The target is a thiol-disulfide oxidoreductase from a Halobacteriovoraceae bacterium, possibly a single domain of the full protein. Its site spans helices, strands and loops, mixing lysines and asparagines with hydrophobic side chains. The binder is an 87-residue minibinder. All structures and binding outcomes here are predicted by computer, and none is measured.

Target sequence: MKKGKILYDSYCKVCNLEIEHYKKIDENNFFEYVDIMGEGFEAKAYNLKTEQVHKYFHVINNENQILIGVDAFAYIWNQLDTFPILQRMYHNKIGNLILNLGYKFFVRFRKYLPRKKCDDNYCNI

Starting binder: QPLSEFLERVFREFAENYREFNGDLGAEEARDDYVNFFRYILYLEMEEDDPFGYLSYQSERFQRYFDYIMRENADEFDRRFEEILAQ

Folding the sequences together gives this model.
């Protein structure tokens, strides 16, 4: 079975906590977890843009389709059978708008969140 | 940016990615990746003008717009893809 791919930023401490939660409940290994801060990561290999994978959350589903932002999270929730209230909210027209607005604000204000400090030449992002 | 320059940039970027990383894919898989990449870049261009996230509210609208662009440019899209495979 083809795995979905979750592209995540291990330097974002809050984001990494969420990804660690998904890893714990992904008992059947539905997902491959790809660290965009990892040495050797190349966004081009996934047909993605480097600056965009750092800006927005990306998932590639098991049909090789690109999902971004709330659409990406909703795919994970469905596959891992988790967060049923958020899943219902996502499928509601008004709820979907609220989730996307909240995500846009999160992205805009993410710079105020804790990040892992750089200790070598990798940190000028 | 004129539509023709946008399309040329997208085609060139995909060709580079394909040759460097995915050149052993079959033609059908490569075409699916090509369509998905084009959709992705088009979405990113529209999303830059959507600071409040209305894009998801307009997800069916984006899909219809993407389908329109693909139909209006089908010959150029197919021709460019065949050029990529020929390399």
């Amino acid at each position: 079975m083809k795995k979905g791919k979750i592209l995540y930023d291990s330097y974002c401490k809050v984001c990494n906590l969420e990804i660690e939660h998904y890893k714990k409940i992904d008992e059947n290994n539905f997902f491959e977890y790809v660290d965009i801060m990892g040495e050797g990561f190349e966004a081009k290999a996934y047909n993605l843009k480097t600056e965009q994978v750092h800006k927005y959350f990306h998932v590639i589903n098991n049909e090789n389709q690109i999902l971004i932002g709330v659409d990406a999270f909703a795919y994970i929730w469905n596959q891992l059978d988790t967060f049923p209230i958020l899943q219902r909210m996502y499928h509601n027209k008004i709820g979907n708008l609220i989730l996307n607005l909240g995500y846009k604000f999160f992205v805009r204000f993410r710079k105020y969140l804790p990040r892992k400090k750089c200790d070598d030449n990798y940190c000028n992002i | 940016q004129p539509l023709s320059e946008f399309l040329e940039r997208v085609f060139r970027e995909f060709a580079e990615n394909y040759r460097e990383f995915n050149g052993d894919l079959g033609a059908e898989e490569a075409r699916d990746d090509y369509v998905n990449f084009f959709r992705y870049i088009l979405y990113l261009e529209m999303e830059e003008d959507d600071p409040f996230g209305y894009l998801s509210y307009q997800s069916e609208r984006f899909q219809r717009y993407f389908d329109y662009i693909m139909r209006e440019n089908a010959d150029e899209f197919d021709r460019r893809f065949e050029e990529i495979l020929a390399q």

Each mutant is built on and compared with the incumbent, the best design so far. Residues belong to the binder unless assigned to the target.

The mutant p.Phe14His, in helix 1, is predicted to bind much more weakly. Histidine still lies against target Asn47, but Asp33 and Asn36 lose their hydrogen bonds to target Asn64, and Glu20 comes near the like-charged target Glu42. New hydrogen bonds elsewhere do not compensate. The smaller, more polar ring may let the helices settle differently.

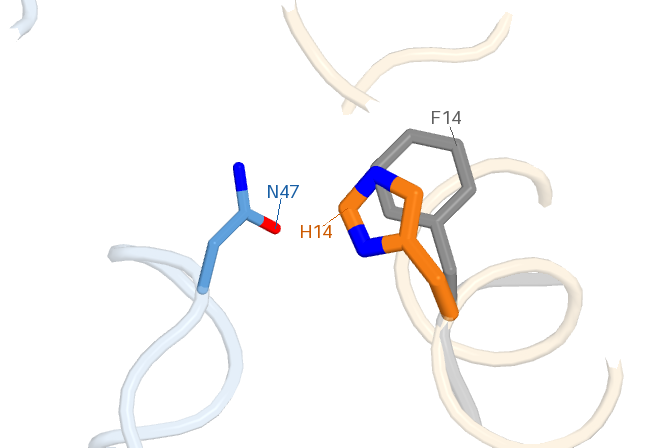
p.Phe14His beside target Asn47, with the old side chain gray, the new one orange and target residues blue. Throughout, dashed lines are the polar contacts of just the one model drawn; some don't hold up in repeat predictions, and the text doesn't count them.

Spanning helix 1 and the loop after helix 2, p.Glu13Ile/p.Asn17Asp/p.Ser56Pro/p.Tyr57His underperforms badly in silico. No reliable binding arrangement emerges. Isoleucine cannot keep Glu13's salt bridge to target Lys49, and aspartate adds charge where Asn17 meets target Lys44. The two loop residues had little contact to lose, though proline could reshape the loop.

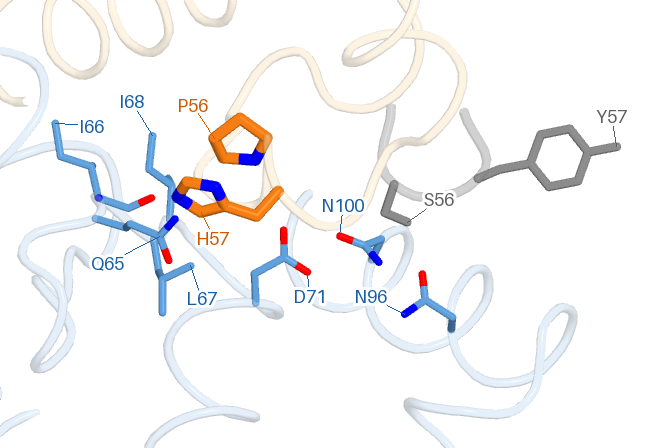
p.Ser56Pro and p.Tyr57His, overlaid on the earlier pose, with target Gln65 to Ile68, Asp71, Asn96 and Asn100.

The combination p.Ile41Gly/p.Tyr43Phe/p.Leu44Met/p.Phe52Leu is computed to be unfavorable. In helix 2, Phe43 and Met44 preserve contacts with target Ile68 and Gln52, but Gly41 no longer reaches target Lys49. In the loop, Leu52 leaves target Leu101 and Phe105. Lost hydrophobic contact and a helix loosened by glycine are both plausible causes.

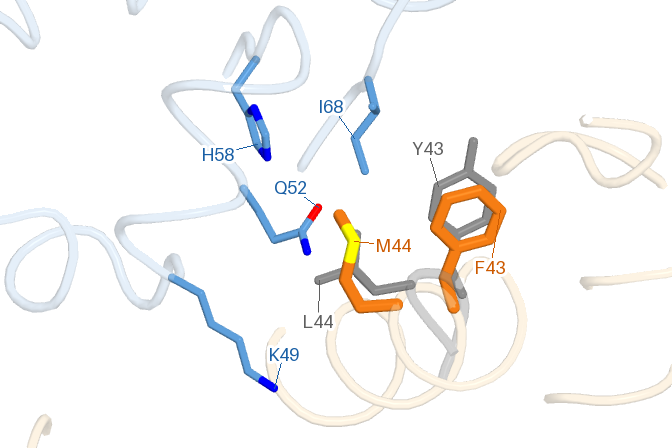
p.Tyr43Phe and p.Leu44Met with target Lys49, Gln52, His58 and Ile68.

With p.Phe21Tyr, predicted binding is essentially unchanged. This helix 1 ring still rests on target Glu42, Lys44 and Ala45, and its hydroxyl adds a hydrogen bond to the glutamate. That bond may merely replace one to water. The starting design remains the incumbent.

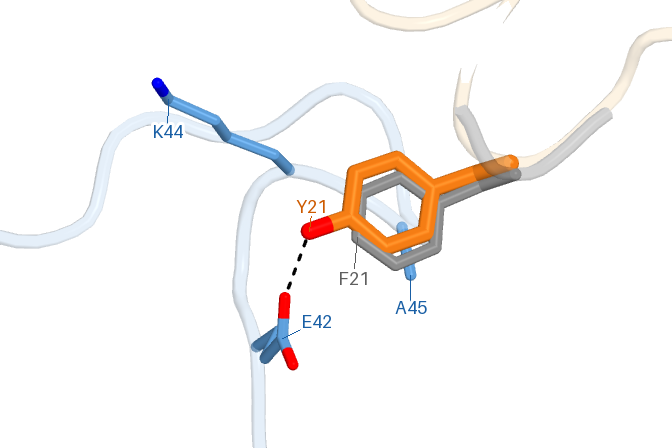
p.Phe21Tyr with target Glu42, Lys44 and Ala45.

For p.Glu13Phe/p.Phe21Trp/p.Asp33Glu/p.Ile41Asn, the computed effect is strongly unfavorable. The binder cannot be placed with confidence. The swaps remove the charge paired with target Lys49, make its neighbor at 41 polar, enlarge the ring at 21 and lengthen the acid that bonded to target Asn64. Their effects cannot be separated.

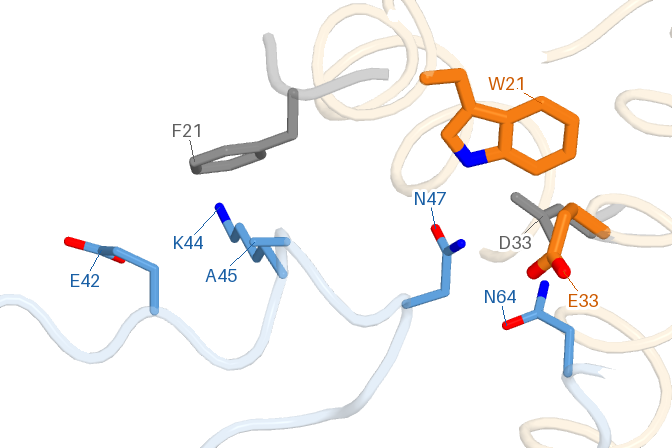
p.Phe21Trp and p.Asp33Glu, overlaid on the earlier pose, with target Glu42, Lys44, Ala45, Asn47 and Asn64.

The mutant p.Arg9Glu/p.Gly26Ser/p.Asp32Arg/p.Ile41Ser is predicted to bind more tightly and becomes the incumbent. Positions 9 and 26 stay off the interface, Arg32 grazes target Glu63 and Asn64, and Ser41 only brushes target Lys49. The gains appear elsewhere: Leu44 now meets that lysine, Ser56 hydrogen-bonds to target Asp71, and Tyr57 bonds to the backbone of target Ile66. The binder may be seating better, but no single swap can be credited.

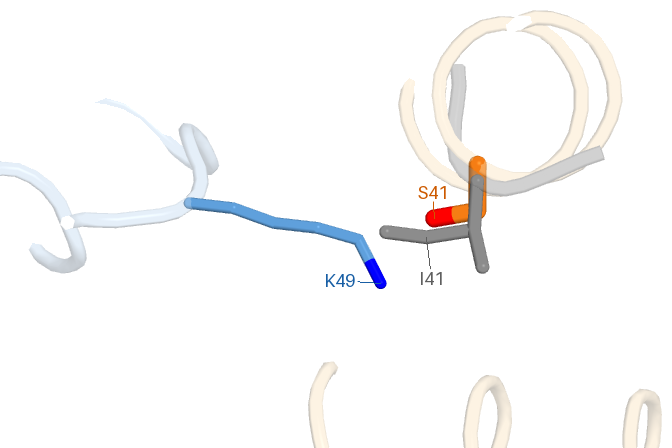
p.Ile41Ser beside target Lys49.

In helix 2, p.Glu47Asp performs about as well as the incumbent in silico. The shorter acid keeps the hydrogen bond to target Tyr56 and the salt bridge to target Lys104, though it no longer nestles against that lysine and Ser56 loses its bond to target Asp71. Charge seems to matter more than length here. The swap is not kept.

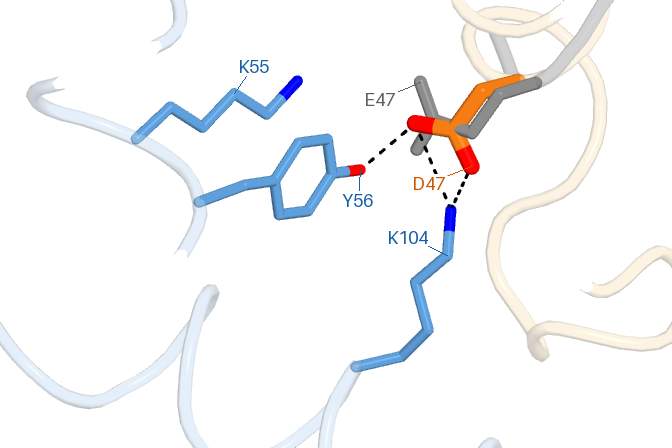
p.Glu47Asp with target Lys55, Tyr56 and Lys104.

Binding is predicted to be far weaker for p.Glu13Trp/p.Asp33Tyr/p.Tyr40Glu/p.Phe52Leu. The modelled complex is too uncertain to interpret. In the incumbent, Tyr40 of helix 2 lies among target Leu48, Lys49, His58, Ile66 and Ile68, hydrogen-bonding to the histidine and the lysine's backbone. Glutamate probably suits that partly hydrophobic patch poorly, but the acids at 13 and 33 and the ring at 52 are gone too.

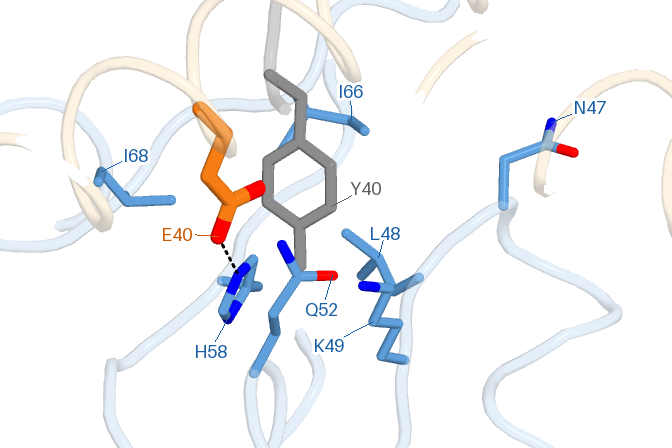
p.Tyr40Glu with target Asn47, Leu48, Lys49, Gln52, His58, Ile66 and Ile68.

The set p.Phe14Met/p.Glu16Lys/p.Asp33Glu/p.Ser56Leu underperforms by a wide margin in silico. Glu33 hydrogen-bonds to both target Asn47 and Asn64, but Met14 loses hold of target Asn47 and Leu56 cannot bond to target Asp71. Lys16 also puts a positive charge beside target Lys44. These costs apparently outweigh the added bond.

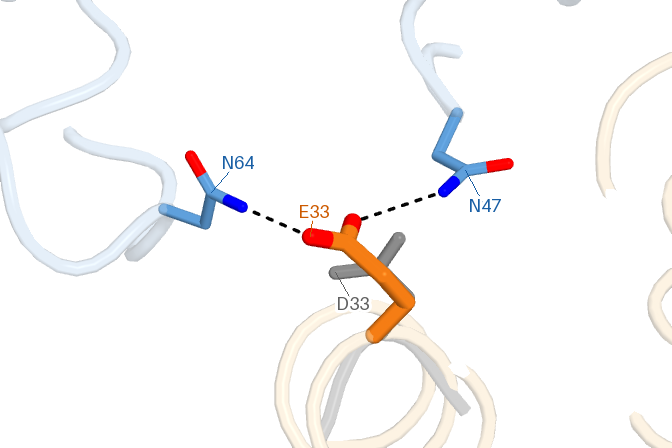
p.Asp33Glu with target Asn47 and Asn64.

The loop swap p.Tyr57Gly is computed to be favorable and joins the incumbent. Tyrosine lay along target Ile66, Leu67 and Ile68, with hydrogen bonds to target Ile66 and Asp71, whereas glycine only skims the aspartate. Gln58 loses contacts as well, so the contacts do not explain the gain. Glycine's flexibility may relieve strain in the loop.

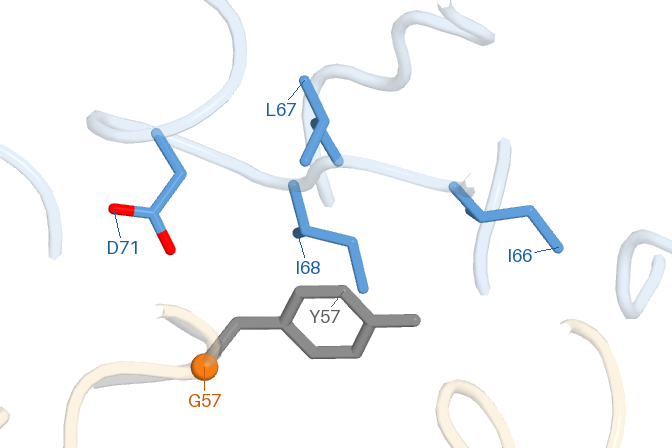
p.Tyr57Gly with target Ile66, Leu67, Ile68 and Asp71.

Across both helices, p.Asn17Ala/p.Phe21Leu/p.Tyr40Met/p.Leu44Glu is predicted to bind far more weakly. No dependable docking results. Alanine cannot make Asn17's hydrogen bond to target Asn47, and the rings at 21 and 40 disappear. Glu44 brings charge to where leucine sat among target Lys49, Gln52, Tyr56 and Ile68. Any of these could contribute.

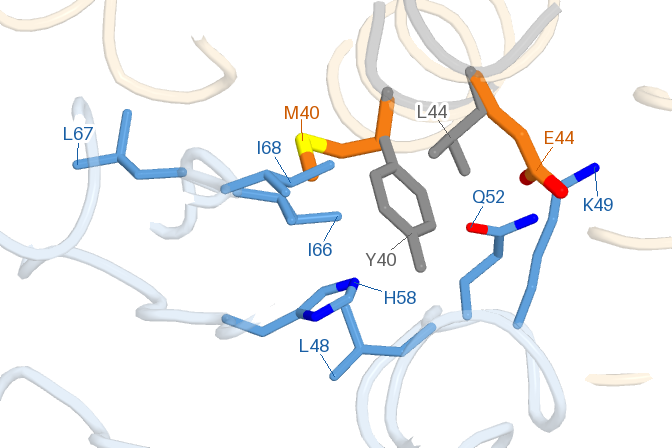
p.Tyr40Met and p.Leu44Glu, overlaid on the earlier pose, with target Leu48, Lys49, Gln52, His58 and Ile66 to Ile68.

Calculations find p.Phe21Leu/p.Phe37Ile/p.Tyr43His/p.Leu44Ala highly unfavorable. His43 keeps the contact with target Ile68, but Leu21 hardly reaches target Lys44 and Ala45, Ile37 lets go of target Lys49, and Ala44 retains only target Gln52. Phe14 and Tyr40 also shed contacts. Together, the smaller side chains seem to leave the interface underfilled.

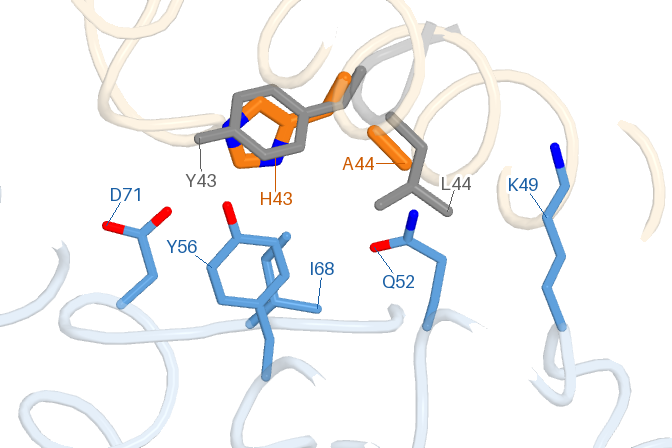
p.Tyr43His and p.Leu44Ala with target Lys49, Gln52, Tyr56, Ile68 and Asp71.

On its own, p.Tyr40His underperforms severely in silico. Histidine touches only target Ile66 and makes neither of tyrosine's hydrogen bonds, while Phe37 and Leu44 come away from target Lys49. This isolated swap suggests that tyrosine's reach and hydroxyl anchor helix 2, consistent with the results for glutamate and methionine here.

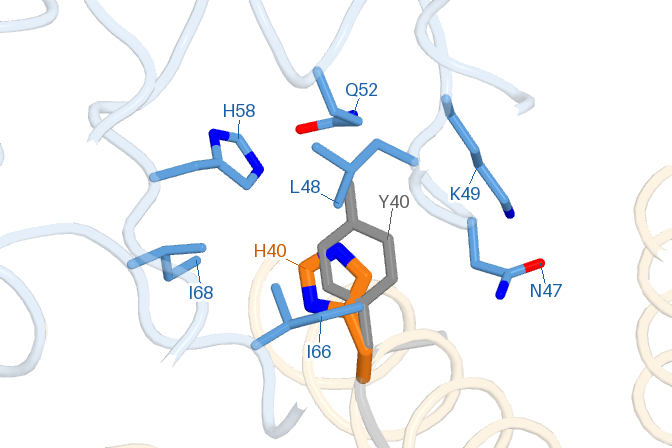
p.Tyr40His with target Asn47, Leu48, Lys49, Gln52, His58, Ile66 and Ile68.

The mutant p.Phe14Tyr/p.Asn17Leu/p.Phe21Tyr/p.Asp50Gln is computed to be roughly neutral and is not carried forward. Tyr14 eases away from target Asn47, Leu17 lies against target Lys44 and Asn47, and Tyr21 again bonds to target Glu42. Position 50 loses its backbone bond to target Lys104, and Glu47 leaves target Tyr56. New links from Asn22 to target Asn47 and from Glu48 to target Lys55 may offset the losses.

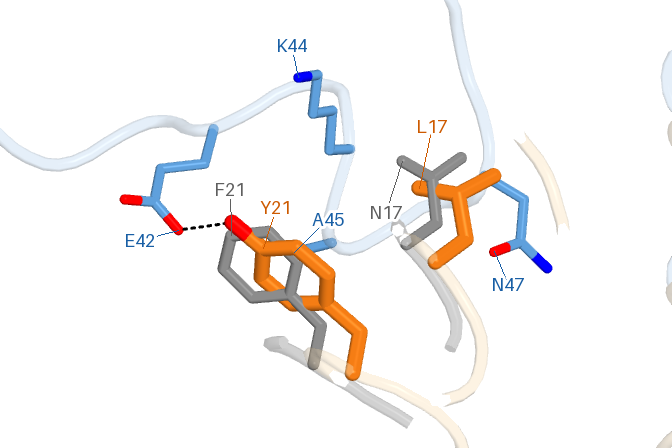
p.Asn17Leu and p.Phe21Tyr with target Glu42, Lys44, Ala45 and Asn47.

With p.Glu13Phe/p.Phe21Ala/p.Arg39His/p.Gln58Leu, predicted binding is much weaker. Phe13 lies against target Lys49 without a salt bridge, Ala21 scarcely meets the target, and Leu58 leaves target Asp71. Position 39 stays out of contact. Glu16 and Asn17 also release target Lys44, suggesting that helix 1 slips despite new salt bridges from Glu20 and Glu48.

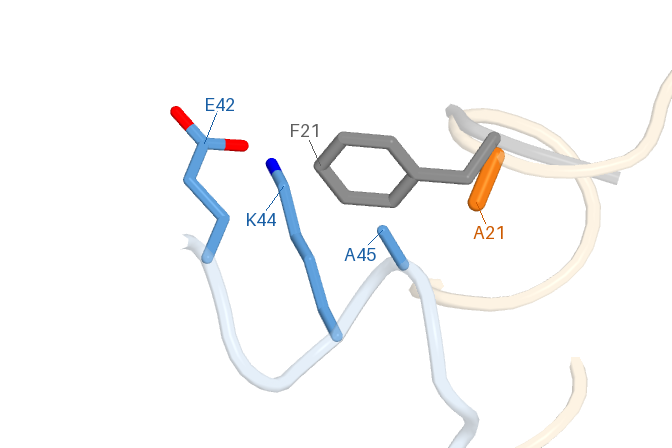
p.Phe21Ala with target Glu42, Lys44 and Ala45.

The combination p.Glu13Ile/p.Phe21Leu/p.Glu47Arg/p.Asp50Glu is computed to be very unfavorable. Its position on the target is unresolved. Besides losing the acid at 13 and the ring at 21, it reverses the charge that faced target Lys104, which would probably turn attraction into repulsion. It also alters the loop residue whose backbone bonded to that lysine.

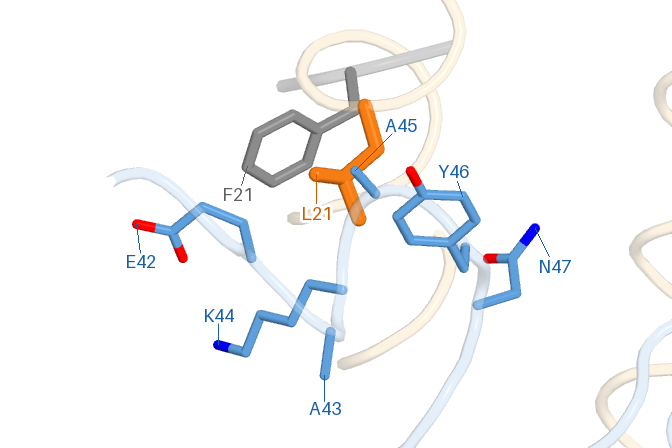
p.Phe21Leu, overlaid on the earlier pose, with target Glu42 through Asn47.

The best design overall is p.Arg9Glu/p.Gly26Ser/p.Asp32Arg/p.Ile41Ser/p.Tyr57Gly. It is predicted to bind far more tightly than the start, with a confidently modelled interface.

Final binder: QPLSEFLEEVFREFAENYREFNGDLSAEEARRDYVNFFRYSLYLEMEEDDPFGYLSGQSERFQRYFDYIMRENADEFDRRFEEILAQ

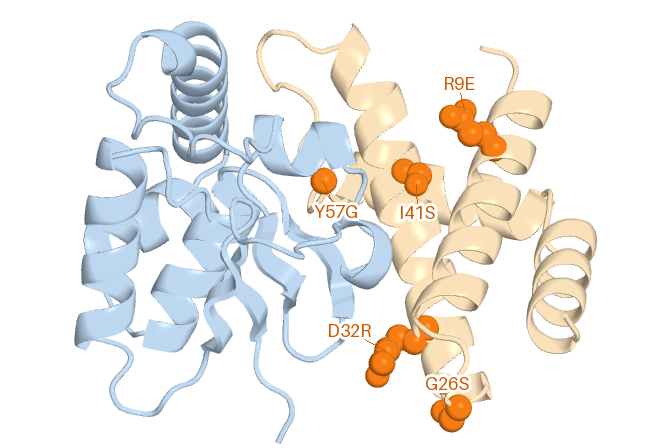
The final complex, with the target pale blue, the binder pale orange and side chains that differ from the start as orange spheres.

The predictions favor tyrosine at binder position 40, set against target Leu48, Lys49, His58, Ile66 and Ile68, with bulky hydrophobic neighbors such as Phe37 and Leu44. They favor phenylalanine or tyrosine at 21, over target Glu42, Lys44 and Ala45, and a similar ring at 14, beside target Asn47. Acids at 13, 16 and 47 suit target Lys49, Lys44 and Lys104, and either acid serves at 47. Glycine is preferred to tyrosine at 57, and serine is accommodated at 41.

The clearest things to avoid are histidine at 14 or 40. Mutants with several swaps also argue, less directly, against positive charges facing the target's lysines, losing the acid at 13, and shrinking the side chains at 21, 37, 44 or 52.